Mutating a nanobody against a haemophore domain

The target is a haemophore haem-binding domain-containing protein from Actinomycetes, and the sequence used may be just one domain of it. The site is a largely helical surface, with polar and charged residues beside a hydrophobic patch.

Target sequence: MTRTTLVSALGGLVAATIAMAPGASAQPDPCSPDAIRGTVDSATSQAQGYLDTHPGADQAVTAAKGQPRPVAEANLRGYFTANPQEYYDLRGILAPIGDTQRQCNVTVLPPELASAYDTFMAG

Starting nanobody: DVQLQASGGGSVQAGGSLRLSCVASQNILDFPNMGWYRQVPGSQRERVALIGQVLIEYAGSVEGRFTISRDNAKNSIYLQMNNLKPEDSAVYYCRASDFGSYWGQGTQVTVSS

Co-folded model of the target and the binder:
Amino acid sequence: MTRTTLVSALGGLVAATIAMAPGASAQPDPCSPDAIRGTVDSATSQAQGYLDTHPGADQAVTAAKGQPRPVAEANLRGYFTANPQEYYDLRGILAPIGDTQRQCNVTVLPPELASAYDTFMAG
Amino acid sequence: DVQLQASGGGSVQAGGSLRLSCVASQNILDFPNMGWYRQVPGSQRERVALIGQVLIEYAGSVEGRFTISRDNAKNSIYLQMNNLKPEDSAVYYCRASDFGSYWGQGTQVTVSS
Repeated sequence: MTRTTLVSALGGLVAATIAMAPGASAQPDPCSPDAIRGTVDSATSQAQGYLDTHPGADQAVTAAKGQPRPVAEANLRGYFTANPQEYYDLRGILAPIGDTQRQCNVTVLPPELASAYDTFMAG
Repeated sequence: DVQLQASGGGSVQAGGSLRLSCVASQNILDFPNMGWYRQVPGSQRERVALIGQVLIEYAGSVEGRFTISRDNAKNSIYLQMNNLKPEDSAVYYCRASDFGSYWGQGTQVTVSS
């Protein structure tokens, strides 16, 4: 079983969780820089785990990185049209990235990935 | 054109330690995460450790014994492997990911009883 450990970039001590009824733990700002980075790390970790057990999807996504954008989009569309369950699984895994971008009014993906993400999610 | 060079493997007796290094040809901050995998012949690669911008994950079999770290100035990630066991014997690969996969050449780790 894999245990996820949050690496504190703050250098200081993480606020202790207190068992108090109306705020049993202080809820961190979901739009703080660390919360946003945590969301992206979690989504990409899950996407990698999915690709580790779905080699066809892994190969298709990896190959797309070496292709001109129109070719990559056509090939990915072909693959995921033929494998709709894998499309919906990955769409669900990656959705928190877009959700956090909208909720926090930020852009978290590098420009080269942002366009691909938007196309993939539009489906 | 991502190139990853892994090194630091070798032979060690059980209970010993090794430190693996992986140097990337481009800025490692361009990757949402990087990690270490291992493979025994005839088996699938196993994810051993993953490092993102703020999250670190380990396989349960290595937690408490292995530590992944990153040095951005050296474009490198590391895997400190302590209290090694014979079942840790494998070829270890580093991986960089931006939703696709880029793999380094493997480095052999052999742990003898």

Residues are numbered sequentially along each chain, not by an antibody scheme. All structures and binding changes here are computed, and none is measured in the lab.

At the start, the nanobody's CDR2 lies against target R37, D41, S42 and S45, while CDR1 meets T44 and Q48. CDR3 reaches K65 and the patch formed by L94, L109 and L113, and framework residues contact S45 and D52. Each mutant is made from the running best and compared with it.

The first mutant is G52Y, at a CDR2 glycine that just grazes target D41. Predicted affinity falls steeply, and the mutant cannot be placed reliably on the target. There is probably no room for a ring here, or the loop may need glycine's backbone freedom.

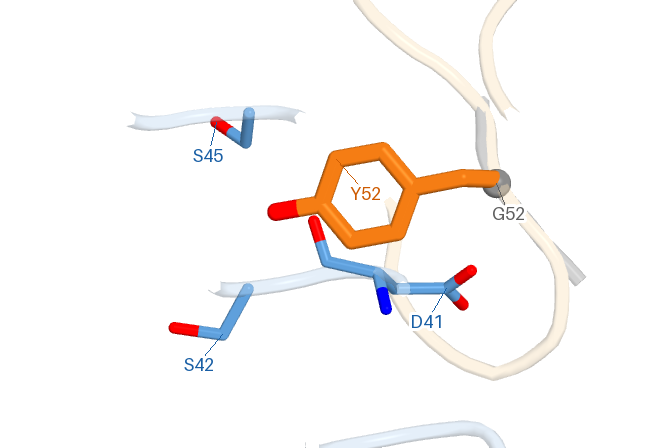
G52Y overlaid on the earlier pose near D41, S42 and S45, with the old side chain gray, the new one orange and target residues blue. These views use one predicted model apiece and draw its polar contacts as dashes; some don't hold up in repeat predictions, and the text doesn't count them.

V54T changes a CDR2 valine that rests against target R37 and hydrogen bonds to D41 through its backbone. The mutation is predicted to be strongly deleterious, and no dependable binding mode emerges. Threonine has nearly valine's shape but replaces a methyl with a hydroxyl, which suggests that this spot needs a nonpolar surface.

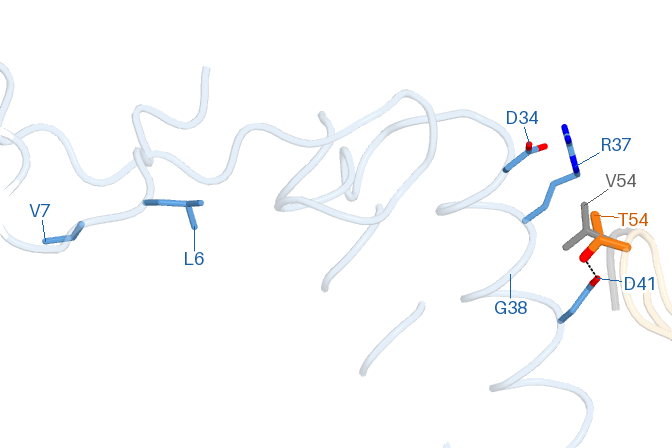
V54T with target R37, D41 and their neighbors.

Y58F removes the hydroxyl from a CDR2 tyrosine that has no lasting contact with the target. The change is predicted to be neutral. The phenylalanine also stays clear, so the hydroxyl seems dispensable, although binder D98 picks up some packing against target K65.

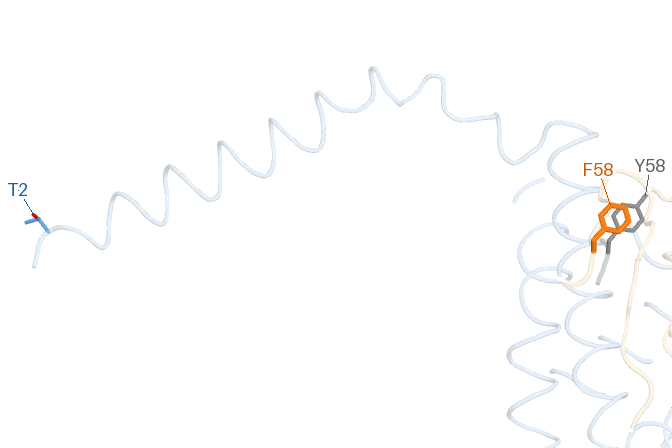
Y58F near target T2.

In CDR3, D98L replaces an aspartate that forms a salt bridge with target K65 and leans on L113. Predicted affinity holds level. Leucine keeps the L113 contact and gives up the salt bridge, which may be worth little because water competes well for exposed charges.

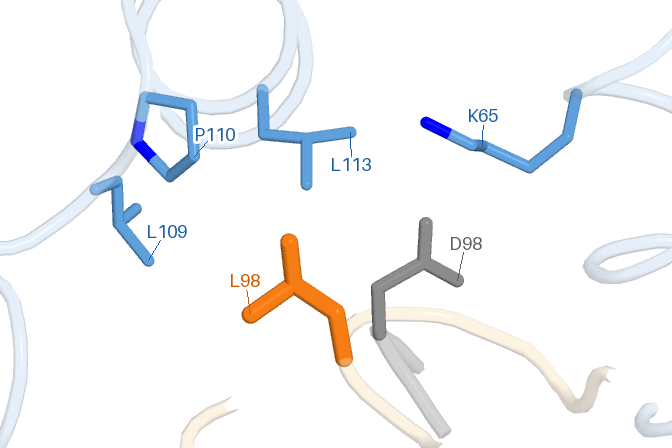
D98L with target K65, L109, P110 and L113.

V54Y puts an aromatic ring in place of the valine beside target R37 and D41. A large drop in affinity is predicted, and the complex becomes uncertain. Tyrosine is probably too bulky, so size as well as polarity seems to matter here.

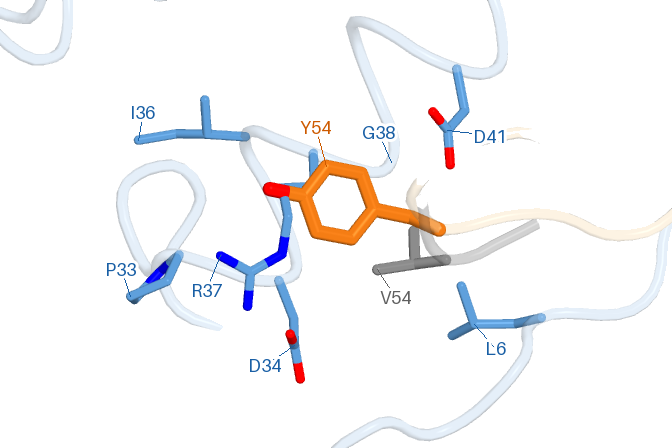
V54Y overlaid on the earlier pose near target D34, R37 and D41.

I56Y alters a CDR2 isoleucine that only brushes target R3. This mutation is predicted to be neutral. The tyrosine finds no regular partner, while binder L55 gains contact with target G38 and binder D98 loses contact with L113. The ring apparently has nothing to add.

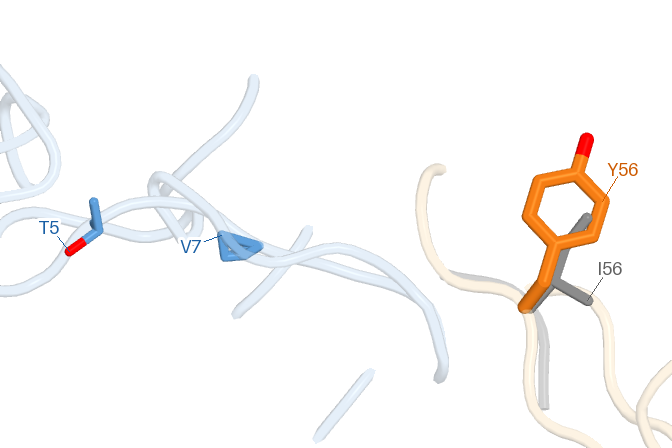
I56Y near target T5 and V7.

G100S adds a small side chain to a CDR3 glycine that lightly touches target V61 and T62. Predicted affinity falls, and the nanobody's placement is no longer clear. Even serine may crowd the target or restrict the bend of the loop.

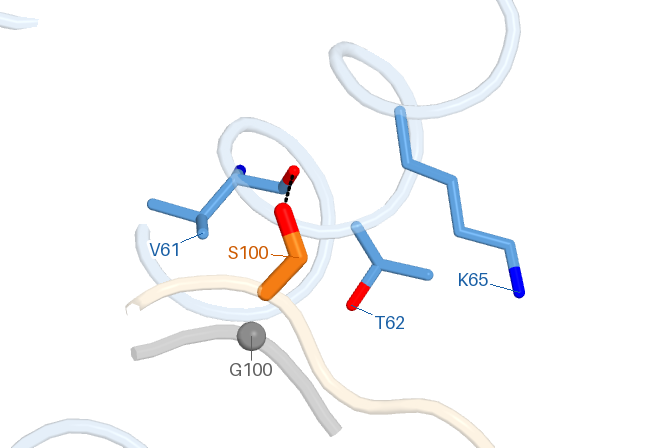
G100S with target V61, T62 and K65.

The next mutant combines L55Y, G100I and Y102S. Binder L55 lies against target D41 and S42, with a backbone hydrogen bond to D41, while G100 skims V61 and T62, and Y102 rests on K65. The combination is predicted to be deleterious and yields no reliable complex. Losing the glycine is a plausible cause, given G100S, but the three effects cannot be separated.

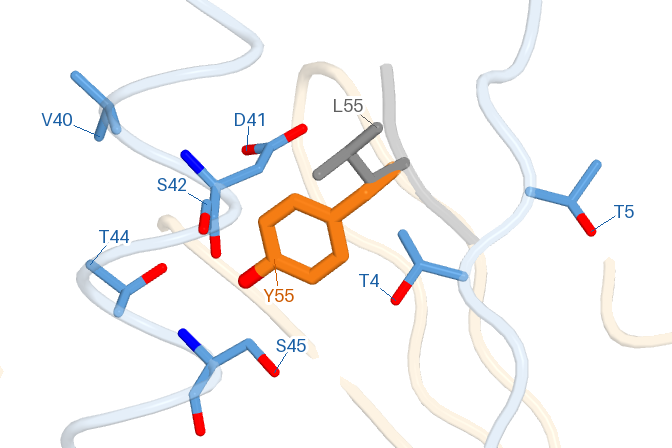
L55Y overlaid on the earlier pose near target D41, S42 and S45.

F99Y adds a hydroxyl to the CDR3 phenylalanine that sits among target L94, L109 and L113. Predicted affinity declines, leaving the binding mode in doubt. A likely reason is that the hydroxyl must shed water to enter this hydrophobic patch and finds no good partner there.

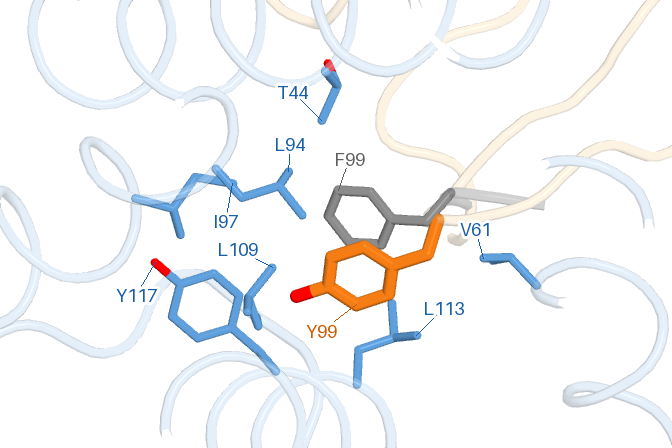
F99Y among target L94, I97, L109 and L113.

In CDR1, P32T replaces a proline that presses against target T44. The mutation is predicted to be beneficial, and this mutant becomes the running best. Threonine makes only glancing contact with D41 and T44, and binder S97 stops packing against Q48, so the contacts do not explain the gain. Removing proline may let the loop relax.

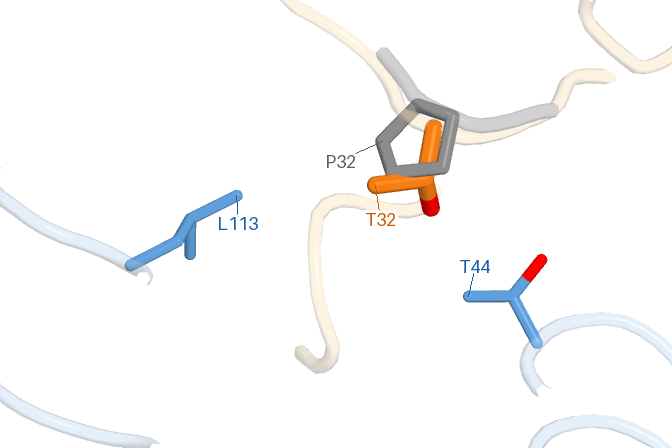
P32T with target T44 and L113.

L55Q is made on this new background, where the leucine covers target G38, D41 and S42 and its backbone bonds to D41. Predicted affinity is essentially unchanged, and the leucine stays. Glutamine keeps the D41 bond and trades the S42 contact for a hydrogen bond to the G38 backbone, while binder S97 regains its packing with Q48. The position seems to accept a flexible side chain, polar or not.

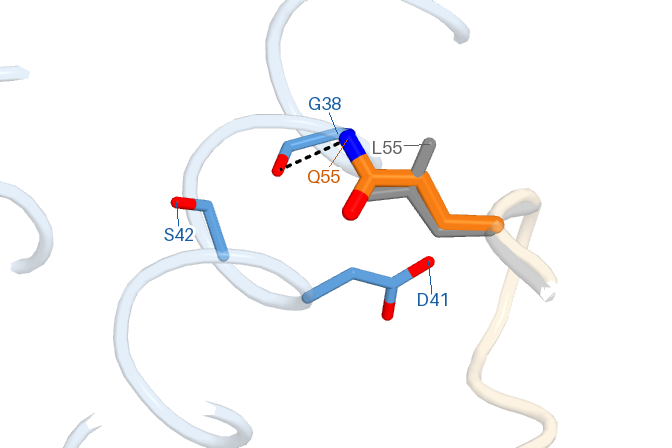
L55Q with target G38, D41 and S42.

D30Y, V54A and Y102N come together. Binder D30 has no consistent target partner, V54 contacts R37 and D41, and Y102 now hardly reaches K65. The mutant is predicted to be highly deleterious, with no trustworthy placement. Alanine may leave a gap where valine fits, though the other mutations could contribute.

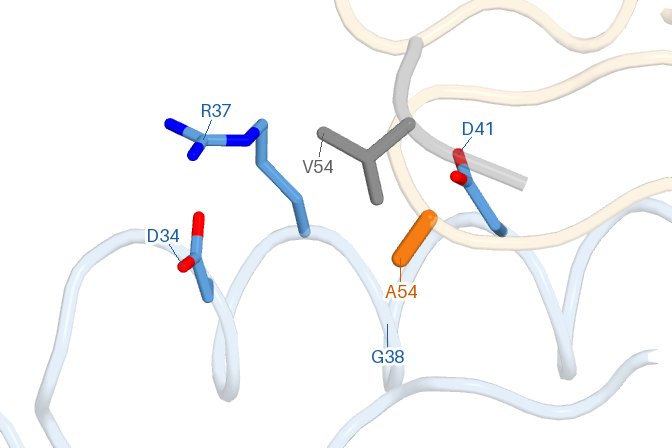
V54A with target D34, R37, G38 and D41.

Another mutant pairs D30Y with G100A and S101N. Binder D30 is again away from the target, G100 lies loosely by V61, T62 and K65, and S101 hydrogen bonds to D58 and, through its backbone, to T62. Predicted affinity falls sharply, and the complex is poorly defined. Enlarging both CDR3 residues may disturb their close approach to the target, but no single mutation can be blamed.

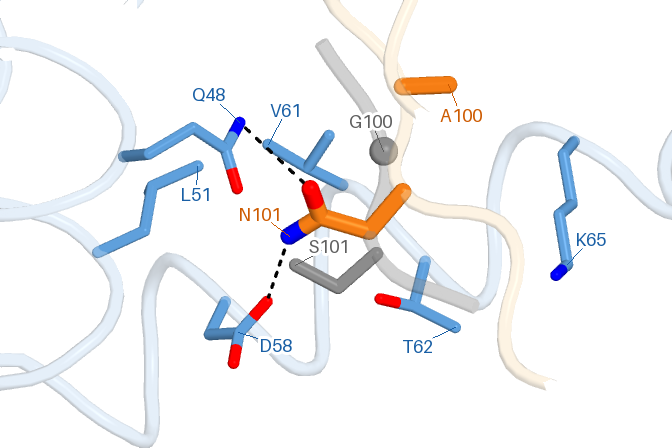
G100A and S101N near target D58, V61, T62 and K65.

L50F enlarges a CDR2 leucine that sits against target S45. Predicted affinity rises markedly, and the running best now carries P32T and L50F. The phenylalanine still contacts S45, but the nanobody settles into a different position, and its N33 loses a hydrogen bond to Q48. The broad ring may seat better on the helix, although the contacts alone do not account for so large a gain.

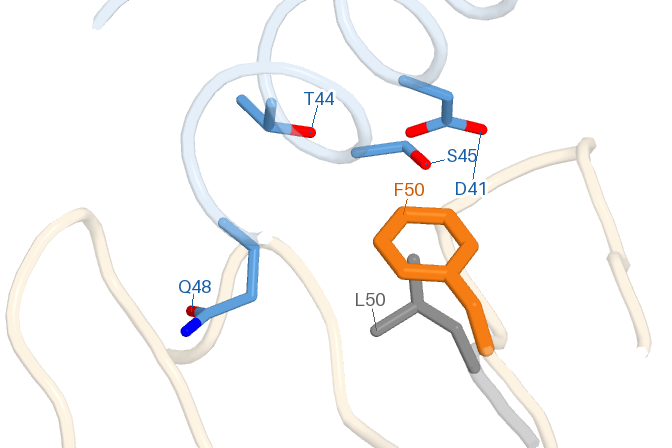
L50F with target D41, T44, S45 and Q48.

Q53K, L55M and F99W follow as one mutant. Binder Q53 lies along target R37, L55 touches T4, D41 and S42, and both bond to D41 through their backbones. F99 now contacts T44, L94, I97, L109 and L113. The set is predicted to be strongly beneficial, and all three mutations join the running best.

Lysine and methionine keep their predecessors' contacts, while tryptophan gives up L94 and reaches V40 and P110. Binder F50 gains contact with D41, and the salt bridge from binder D98 to K65 disappears. Tryptophan may fill the patch more fully while remaining mostly nonpolar, and lysine may suit the nearby acidic D41, but no mutation is tested alone.

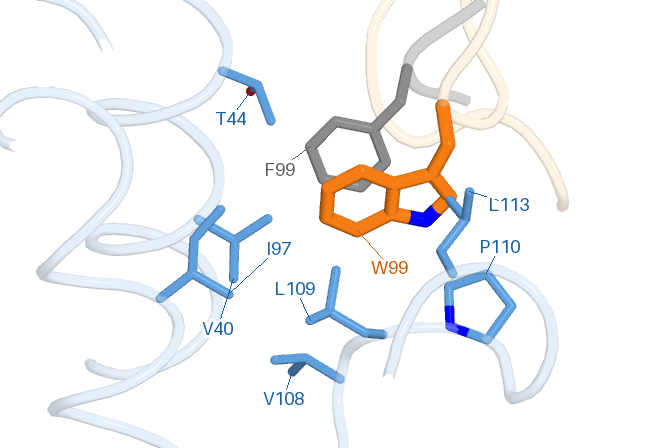
F99W among target V40, I97, L109, P110 and L113, with the old binder overlaid on the new pose.

K53L, V54L and I56L place leucines along CDR2. In the running best, K53 and V54 contact target R37 and bond to D41. V54 also touches L6 and D34 and pairs its backbone with V7, while I56 rests on V7 and pairs its backbone with T5. Predicted affinity drops heavily.

The nanobody moves, keeping the D41 bonds but losing the backbone pairing and the contacts with L6 and V7. Binder F50, M55 and E57 lose packing against D41, T4 and T2, respectively. New contacts from binder L53 to V40 and from R95 to D52 evidently do not compensate. Valine and isoleucine branch next to the backbone and favor extended strands, so leucines may support this pairing less well, though losing the lysine could also matter.

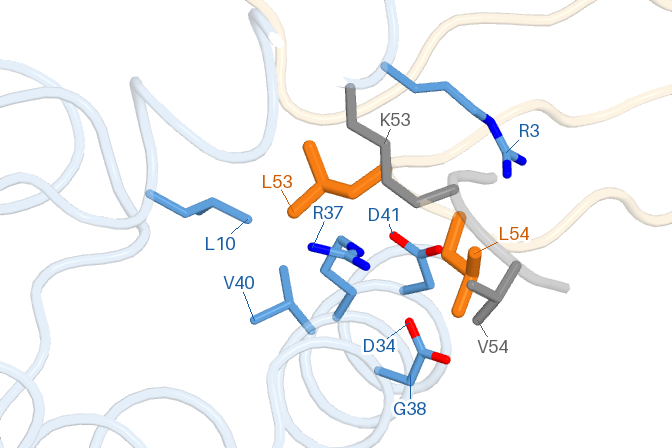
K53L and V54L near target D34, R37, V40 and D41.

N33L changes a CDR1 asparagine that began with hydrogen bonds to target T44 and Q48 but now only grazes them. The mutation is predicted to be severely deleterious, and no convincing complex forms. Such light contacts do not explain the loss, but leucine may fit poorly against these polar residues or distort the loop.

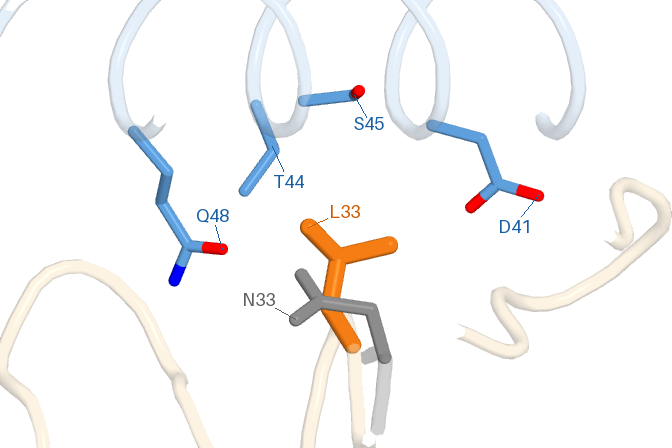
N33L with target D41, T44, S45 and Q48.

The best design overall carries P32T, L50F, Q53K, L55M and F99W. Its modelled interface is confident, and its predicted affinity is far above that of the starting nanobody.

Final nanobody: DVQLQASGGGSVQAGGSLRLSCVASQNILDFTNMGWYRQVPGSQRERVAFIGKVMIEYAGSVEGRFTISRDNAKNSIYLQMNNLKPEDSAVYYCRASDWGSYWGQGTQVTVSS

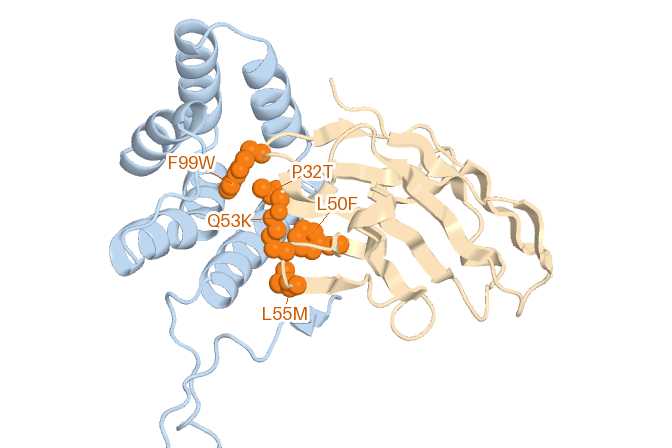
The final complex, with the target pale blue, the nanobody pale orange and the mutated side chains as orange spheres.

The predictions favor a binder whose CDR2 grips both the target's helix and its N-terminal strand. Binder positions 53 to 55 make backbone hydrogen bonds to D41, positions 54 and 56 pair with V7 and T5, and E57 bonds to T4 and S45. Position 54 does best with the compact, nonpolar valine, position 50 with phenylalanine over D41 and S45, and position 55 accepts flexible side chains. In CDR3, the favored design has a large, mostly nonpolar aromatic at 99 against V40, I97, L109, P110 and L113. Binder Y37, R47 and R95 supply polar partners for S45, Q48 and D52, and position 32 prefers threonine to proline.

The predictions argue against bulk at binder position 52, a side chain at 100, a hydroxyl on the ring at 99, leucine at 33, and any of the tested replacements for V54. The ring at 56, the hydroxyl at 58 and the salt bridge to target K65 appear to offer little.